Side-chain swaps in a nanobody against a bacterial NIPSNAP domain-containing protein

Target, a bacterial NIPSNAP domain-containing protein: MIIERLTFHVKYGQGDALLGVIREFSKKFASELTGSNNGFRVCTDQTGPMFTVTWDTEFPNLKTWADFEEKSQSVFAREDWQAWFAKMQPLVERGERQLLSVVDM

Starting nanobody (numbered sequentially, not by an antibody scheme): QVQLQESGGGLVQAGGSLRLSCAASGNLKNVLLMGWYRQAPGKEREFVAGILQRGITVYADSVKGRFTISRDNAKNTVYLQMNSLKPEDTAVYYCAVRLENGGTPFGGPYYWGQGTQVTVSS

Co-folded model of the target and the binder:
Amino acid sequence: MIIERLTFHVKYGQGDALLGVIREFSKKFASELTGSNNGFRVCTDQTGPMFTVTWDTEFPNLKTWADFEEKSQSVFAREDWQAWFAKMQPLVERGERQLLSVVDM
Amino acid sequence: QVQLQESGGGLVQAGGSLRLSCAASGNLKNVLLMGWYRQAPGKEREFVAGILQRGITVYADSVKGRFTISRDNAKNTVYLQMNSLKPEDTAVYYCAVRLENGGTPFGGPYYWGQGTQVTVSS
């Protein structure tokens, strides 16, 4: 099990705006990008640095993640996706990616 | 911009070996993935093998144990040693580099080589 964790460091006071833009993404693009069965989870930090949003997507393994990354490039080239991204981008100061292996305990 | 130069494809009998090379040049800051995809006629391009930023190697199930990916960091070159080749390995093999986008985790660019043909005869 692999988790791709995207961390958005959001501009001061823009947390609710970013969540609204992400909800729009879920309605318009999520099925195309997740392949229908890969769920994702969006969280805000309750106690750590303010204005941090995480977006986690689960993959069975790194091979599935690598195939997904390649296939998603055609969606990212589309004008409707670029219009959505243009709303999201100014709300974010920086982003980070982690690929996390789930450890069975 | 990143430029990729592939070499090492060709015709080989089943059970044989080939070694592919891919030299990358240009702005290689923040490489997320460097590796190989392949496309057989009439099929979608599929992942073969890759090296992640921290040196972790990843293989498709169909090639695991037969193919070995390695990287020469000083030369920005990735190699694919293909052993025990089968007719079903016949495809055009593409070198790929995926960069991180430092400003946001979305939309990091993917760069491709022109492809090199590997043909495995039975």
């Amino acid at each position: 099990m692999i988790i791709e964790r995207l961390t958005f460091h959001v501009k001061y006071g823009q947390g609710d705006a970013l969540l609204g833009v992400i909800r729009e993404f879920s309605k318009k693009f999520a099925s195309e990008l997740t392949g229908s069965n890969n769920g994702f989870r969006v969280c805000t930090d309750q106690t750590g640095p303010m204005f941090t949003v995480t977006w986690d997507t689960e993959f069975p393994n790194l091979k599935t993640w690598a195939d997904f990354e390649e296939k998603s490039q055609s969606v990212f080239a589309r004008e409707d996706w670029q219009a959505w991204f243009a709303k999201m981008q100014p709300l974010v100061e920086r982003g980070e990616r982690q690929l996390l292996s789930v450890v069975d305990m | 911009q990143v430029q990729l130069q592939e070499s090492g494809g060709g015709l080989v009998q089943a059970g044989g070996s080939l070694r592919l090379s891919c030299a990358a040049s240009g702005n290689l800051k923040n490489v997320l993935l460097m590796g190989w995809y392949r496309q057989a006629p009439g099929k979608e391009r599929e992942f073969v093998a890759g090296i992640l930023q921290r040196g972790i190697t990843v293989y498709a199930d169909s090639v695991k144990g037969r193919f070995t990916i390695s990287r020469d960091n000083a030369k920005n070159t990735v190699y694919l040693q293909m052993n025990s080749l089968k007719p079903e390995d016949t495809a055009v093999y593409y070198c790929a580099v995926r960069l991180e986008n430092g400003g946001t985790p979305f939309g990091g660019p993917y760069y491709w080589g022109q492809g090199t043909q590997v043909t495995v005869s039975s």

All structures and binding changes were computed predictions, not laboratory measurements.

Mutant 1. The predicted effect of V58->T and F106->S on binding was negative. In the starting binder, F106 of CDR3 sat in a hydrophobic pocket formed by target L6, F8, W55, W81, W84, F85 and M88, while V58 of CDR2 lay against target L62 and K63. The mutant could not be placed reliably. A small, polar serine probably suited the pocket poorly, although neither swap was tested alone.

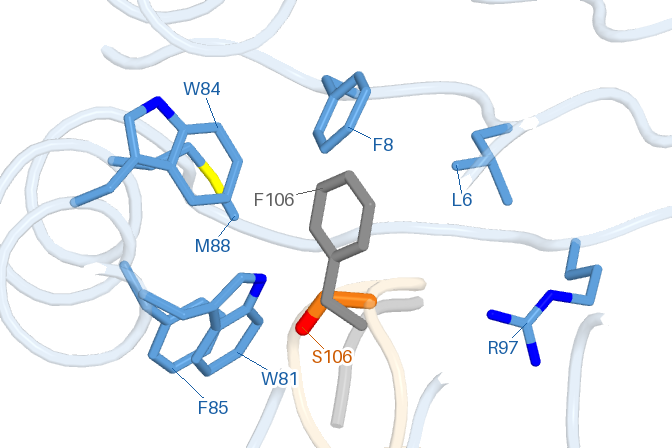
F106->S among target F8, W81, W84 and F85, with the old side chain gray, the new one orange and target residues blue. In every panel, a dashed line is a polar contact in that particular model; the text follows the consensus of the predictions, so the two can differ.

Mutant 2. G103->S with Y110->F was a predicted gain for binding. Both lay in CDR3. G103 had only grazed target G95, whereas S103 formed a backbone-to-backbone hydrogen bond with it. F110 kept the tyrosine's contacts with target helix residues E69, E70 and Q73, suggesting that the hydroxyl was dispensable. This mutant became the running best.

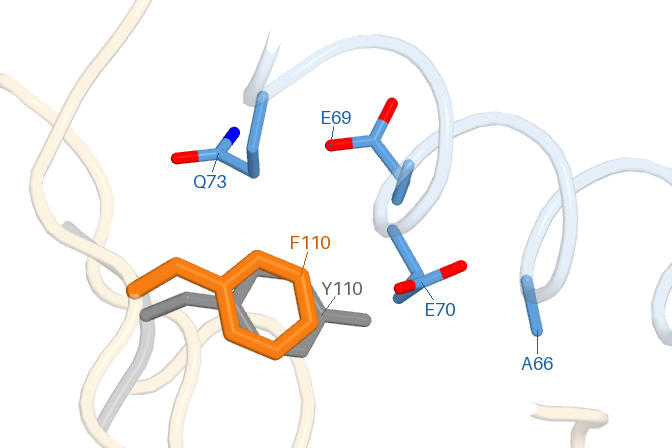
Y110->F beside target E69, E70 and Q73.

Mutant 3. With L32->Y and T104->N applied, modelled binding was reduced. In CDR1, Y32 met target W65 and R97, as leucine had. In CDR3, N104 settled against target F85, binder F106 reached target F76, and the backbone bond to target G95 passed from binder S103 to G102. These contacts did not explain the decline, though tyrosine may have been too bulky.

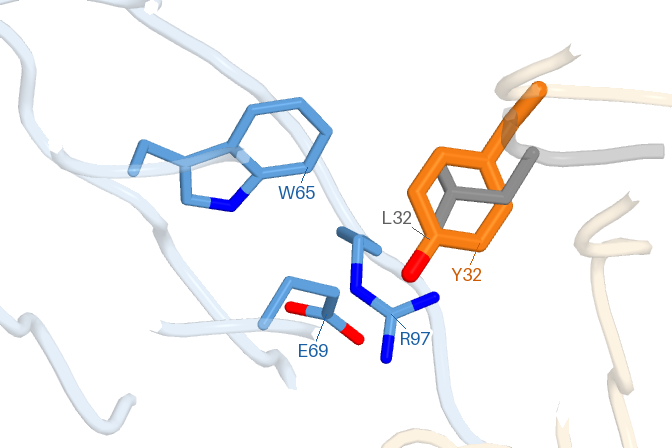
L32->Y near target W65, E69 and R97.

Mutant 4. The computed effect of L32->F and Y59->I on binding was negative. Binder L32 had rested on target W65 and R97, while Y59 of CDR2 had only brushed target K63. No dependable complex emerged. A second loss with a ring at position 32 hinted that leucine fitted better there.

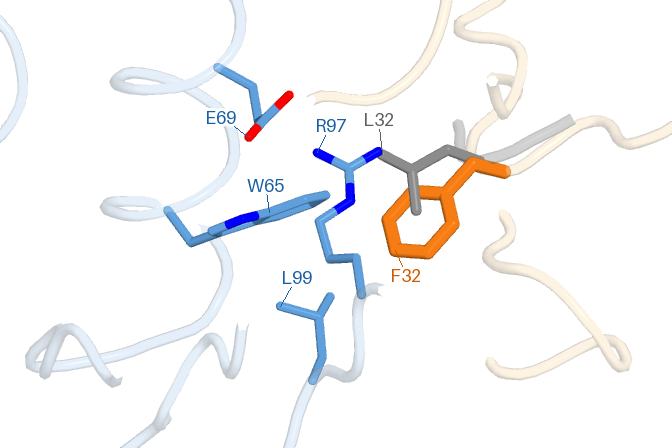
L32->F near target W65, R97 and L99.

Mutant 5. Together, L33->W, I56->S, V58->F and F110->S were a predicted loss for binding. The nanobody adopted a different pose. Its residue 58 left target L62 and K63 for Q73, S74 and A77, and W33 of CDR1 hydrogen-bonded to target Q73. Neither serine made a lasting contact. Adding two large rings while removing the one at 110 may have driven the shift.

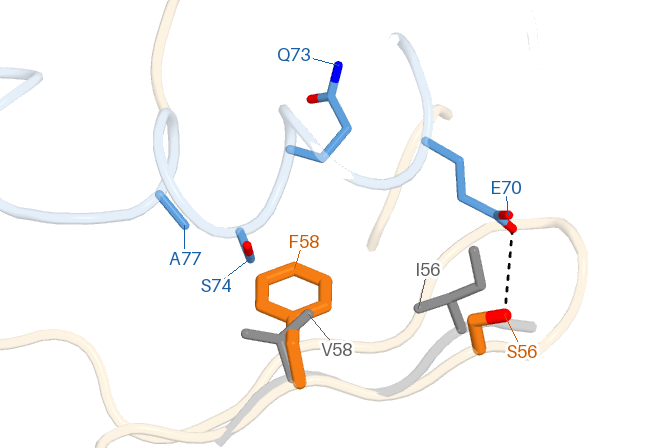
V58->F and I56->S with target E70, Q73, S74 and A77, the old binder laid onto the new pose.

Mutant 6. With V58->L and P105->S applied, predicted binding was greatly reduced. P105 of CDR3 had nestled against target L6, F8 and G95, its backbone hydrogen-bonded to target R97. The mutant's placement was uncertain. Serine lacks proline's rigidity and nonpolar ring, a plausible cause, but the larger residue at 58 could have contributed.

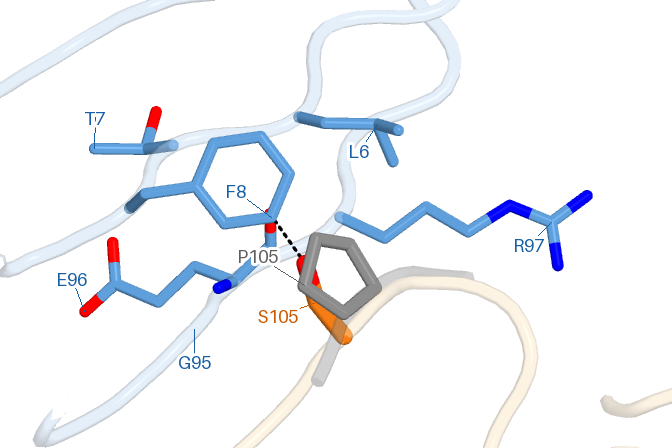
P105->S beside target L6, F8, G95 and R97.

Mutant 7. The modelled effect of L32->Q and L33->Y on binding was strongly negative. Of these CDR1 leucines, L32 had contacted target W65 and R97, and L33 had scarcely reached target A66. No reliable arrangement was found. Polar glutamine was probably a poor substitute for leucine against the tryptophan.

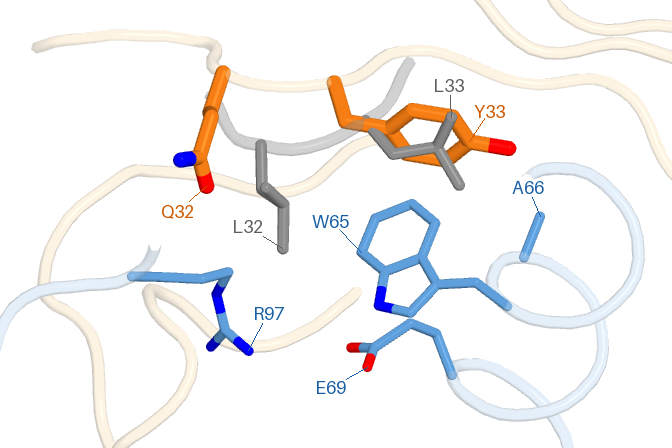
L32->Q and L33->Y near target W65, A66 and R97, the mutant laid onto the earlier design's pose.

Mutant 8. S103->Y with T104->D was a non-event for predicted binding. Y103 leaned on target R94 in place of serine's backbone bond to target G95, and D104 met target F85, which threonine had only skimmed. This stretch of CDR3 appeared tolerant of both bulk and charge. Neither swap was kept.

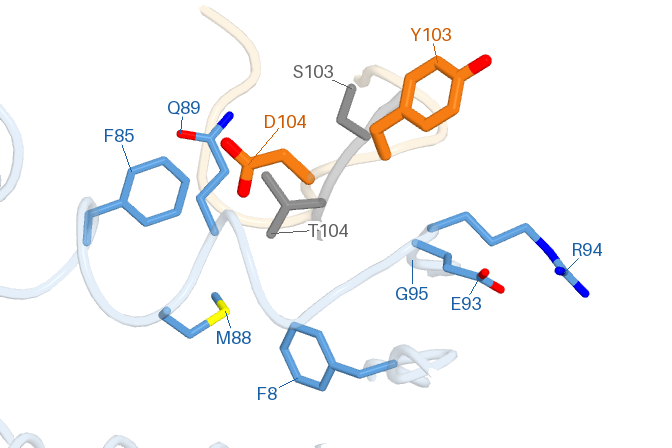
S103->Y and T104->D near target F85, R94 and G95.

Mutant 9. With L32->R and F110->Y applied, computed binding was sharply reduced, and the complex could not be modelled with confidence. Tyrosine at 110 had been compatible with the starting pose, so suspicion fell mainly on R32, which would bring a positive charge close to target R97.

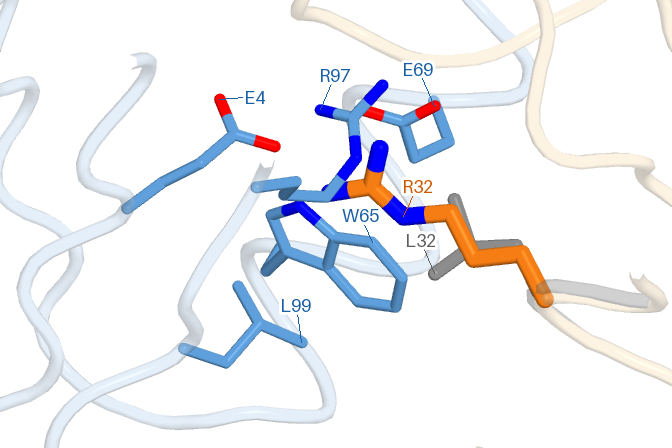
L32->R near target W65, E69 and R97, the mutant laid onto the earlier design's pose.

Mutant 10. The predicted effect of T104->N and G107->R on binding was positive. G107 of CDR3 had made only glancing contacts, whereas R107 lay against target F76, W81 and F85. Arginine's long chain and flat, charged tip can both pair well with aromatic rings, which may explain the gain. N104 again met target F85, and the backbone bond to target G95 moved to binder G102. Both swaps entered the running best.

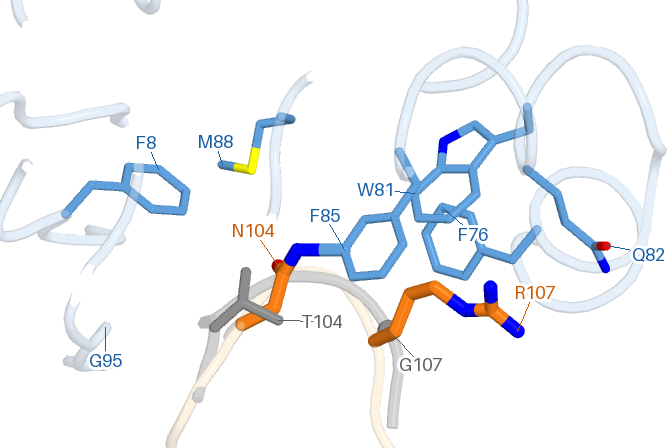
T104->N and G107->R with target F76, W81, F85 and M88.

Mutant 11. G102->Y with R107->K made no real difference to modelled binding. Y102 preserved the bond to target G95, which needed only backbone atoms. K107 still contacted target W81 and F85 but not F76, so another long cation seemed an adequate substitute. The running best was unchanged.

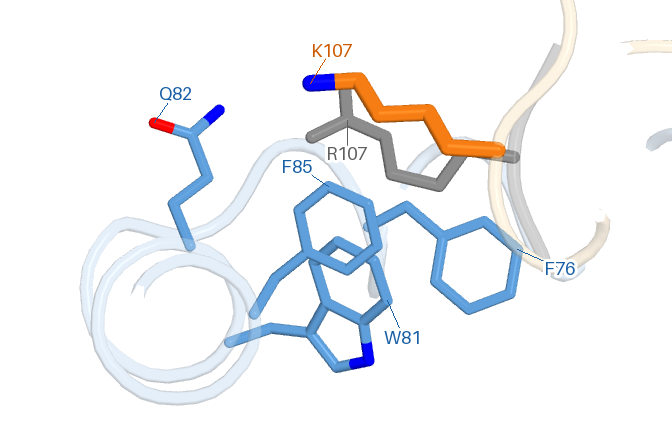
R107->K beside target F76, W81 and F85.

Mutant 12. With I56->V, E100->D, G102->P and F106->V applied, predicted binding was enhanced. V106 contacted target F8, W81, F85 and M88, giving up the ring's reach to L6, W55 and W84, while binder N104 gained target M88. D100 retained the salt bridge to target R97, P102 retained the backbone bond to target G95, and V56 of CDR2 stayed marginal to target L62. Proline and branched valine may have stiffened CDR3 in a useful shape, but no swap was isolated. All four were carried forward.

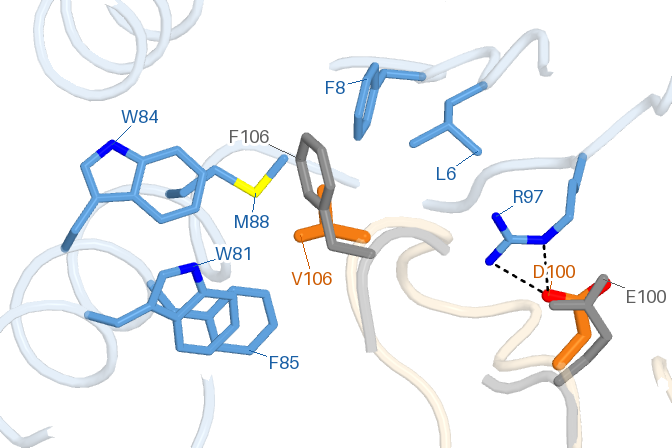
F106->V and E100->D with target F8, W81, F85, M88 and R97.

Mutant 13. The computed effect of R98->D and G108->T on binding was strongly negative. R98 of CDR3 had formed a salt bridge with target E69 while lying near target R97. D98 reversed this, pairing with the arginine and facing the like-charged glutamate. T108 reached target F85, but binder V106 and R107 both lost target W81, and binder P105 lost its bond to target R97. New contacts, including a salt bridge from binder R107 to target E4, apparently did not compensate.

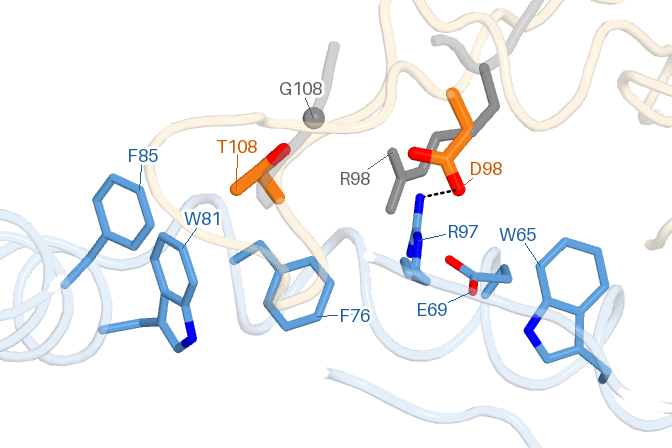
R98->D and G108->T with target E69, W81, F85 and R97.

Mutant 14. V106->F with R107->F was a predicted loss for binding. F106 extended further into the pocket, to target L6, F25, W55 and W84, and F107 touched the same target aromatics as arginine had. Broader hydrophobic contact thus brought no benefit, and the contacts alone did not account for the loss.

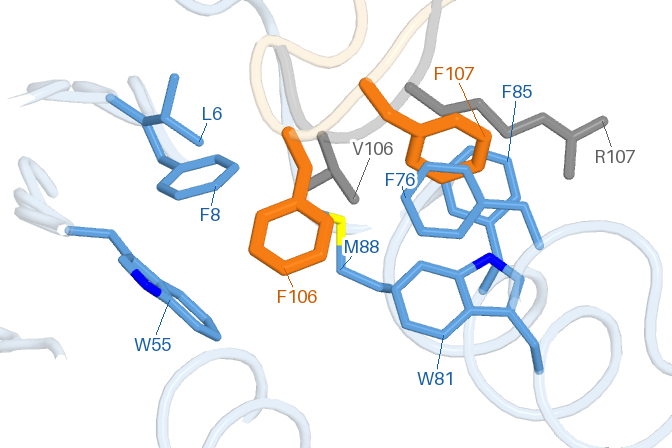
V106->F and R107->F among target F8, W55, F76, W81 and F85.

Mutant 15. With L52->R and N104->H applied, modelled binding was greatly reduced. L52 of CDR2 had covered target L62 and W65, and binder N104 had adjoined target F85 and M88. The mutant had no convincing pose. Since position 104 had accepted several polar residues, a charge on the nonpolar patch under 52 seemed the likelier cause.

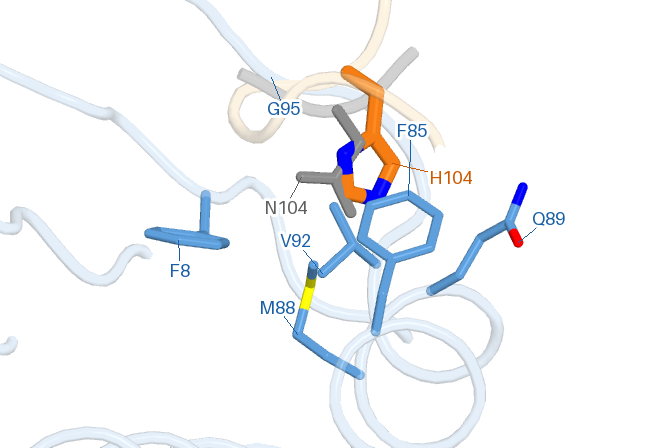
N104->H near target F85, M88 and Q89.

Mutant 16. The predicted effect of R107->K and F110->D on binding was strongly negative, and no trustworthy complex resulted. Lysine at 107 had been tolerated in mutant 11, which pointed toward D110. That swap removed the ring lying along target E69, E70 and Q73 and introduced a charge that the glutamates would probably repel.

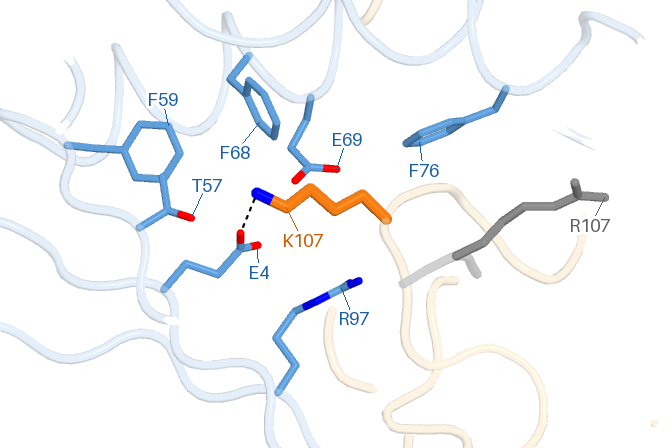
R107->K with target E4, E69, F76 and R97.

Mutant 17. P105->A with F110->L was a large loss for computed binding. A105 kept the backbone bond to target R97 but no longer touched target L6 or F8. L110 lost target E69, while touching E70 and bonding through its backbone to Q73. Binder R107 left target W81 and F85 for salt bridges with target E4 and E69. As in mutant 13, new charge pairs did not seem to replace packing at the pocket.

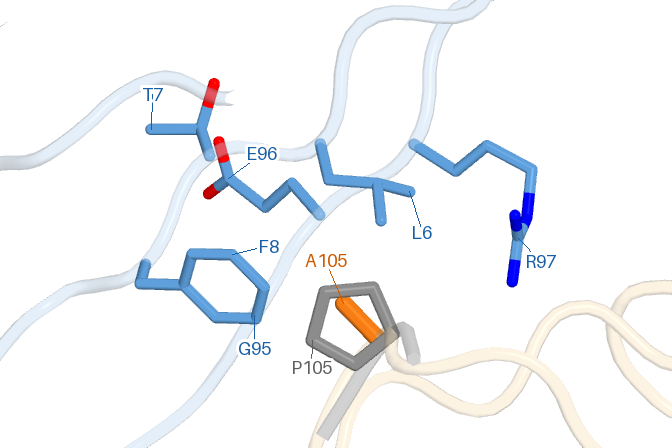
P105->A beside target L6, F8, G95 and R97.

Mutant 18. With Q53->R and D100->E applied, predicted binding was enhanced. Position 53 in CDR2 made no persistent target contact before or after, and the restored E100 formed a salt bridge with target R97, as aspartate had. The contacts left the gain unexplained. Both swaps joined the running best.

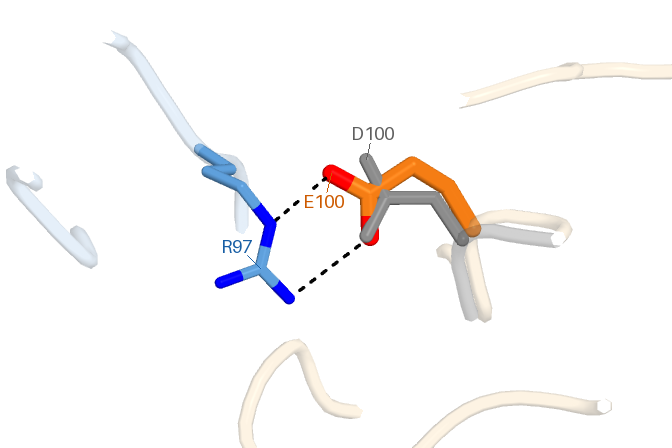
D100->E beside target R97.

Mutant 19. The modelled effect of V106->F and F110->Y on binding was negative. F106 reached target L6, W55, F76 and W84, and Y110 added a hydrogen bond to the backbone of target E70. However, binder F47 lost its backbone bond to target D67, and binder N104 and P105 lost contact with target M88 and G95, respectively. The larger side chains may have unseated other parts of the interface.

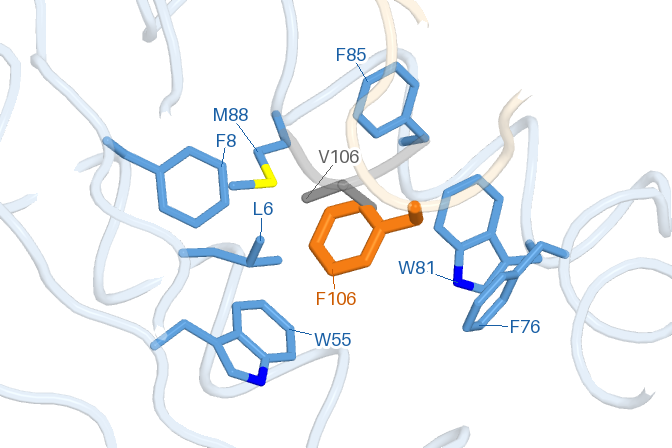
V106->F among target L6, F8, W55 and W81.

Mutant 18 was the best design overall, differing from the start by Q53->R, I56->V, G102->P, G103->S, T104->N, F106->V, G107->R and Y110->F. Its predicted binding was far better than the starting nanobody's, although confidence in the interface was only moderate.

Final nanobody: QVQLQESGGGLVQAGGSLRLSCAASGNLKNVLLMGWYRQAPGKEREFVAGILRRGVTVYADSVKGRFTISRDNAKNTVYLQMNSLKPEDTAVYYCAVRLENPSNPVRGPFYWGQGTQVTVSS

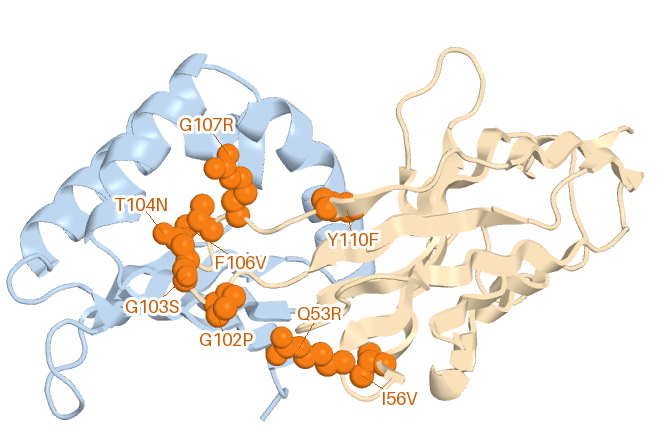
The final complex, with the target pale blue, the binder pale orange and side chains that differ from the start as orange spheres.

The predictions favored a CDR3 that met the target's hydrophobic pocket with proline at 105, compact valine at 106 and a long cation, arginine or lysine, at 107. They also favored phenylalanine at 110 along the acidic helix, arginine at 98 opposite target E69, and an acid at 100 opposite target R97. Binder positions 102 to 104 were more permissive, with target G95 engaged through the backbone. Outside CDR3, the preferred designs kept aliphatic L32, L52 and V58 on the surface around target L62 and W65. Framework residues Y37, R45, F47, D61 and W112, never varied, lined the target helix from K63 to K71.

The predictions disfavored aromatic or polar residues at binder position 32, arginine at 52, acids at 98 or 110, loss of the ring at 105 or 110, and either serine or a return to phenylalanine at 106. Because every mutant combined swaps, these preferences for individual positions remain inferences.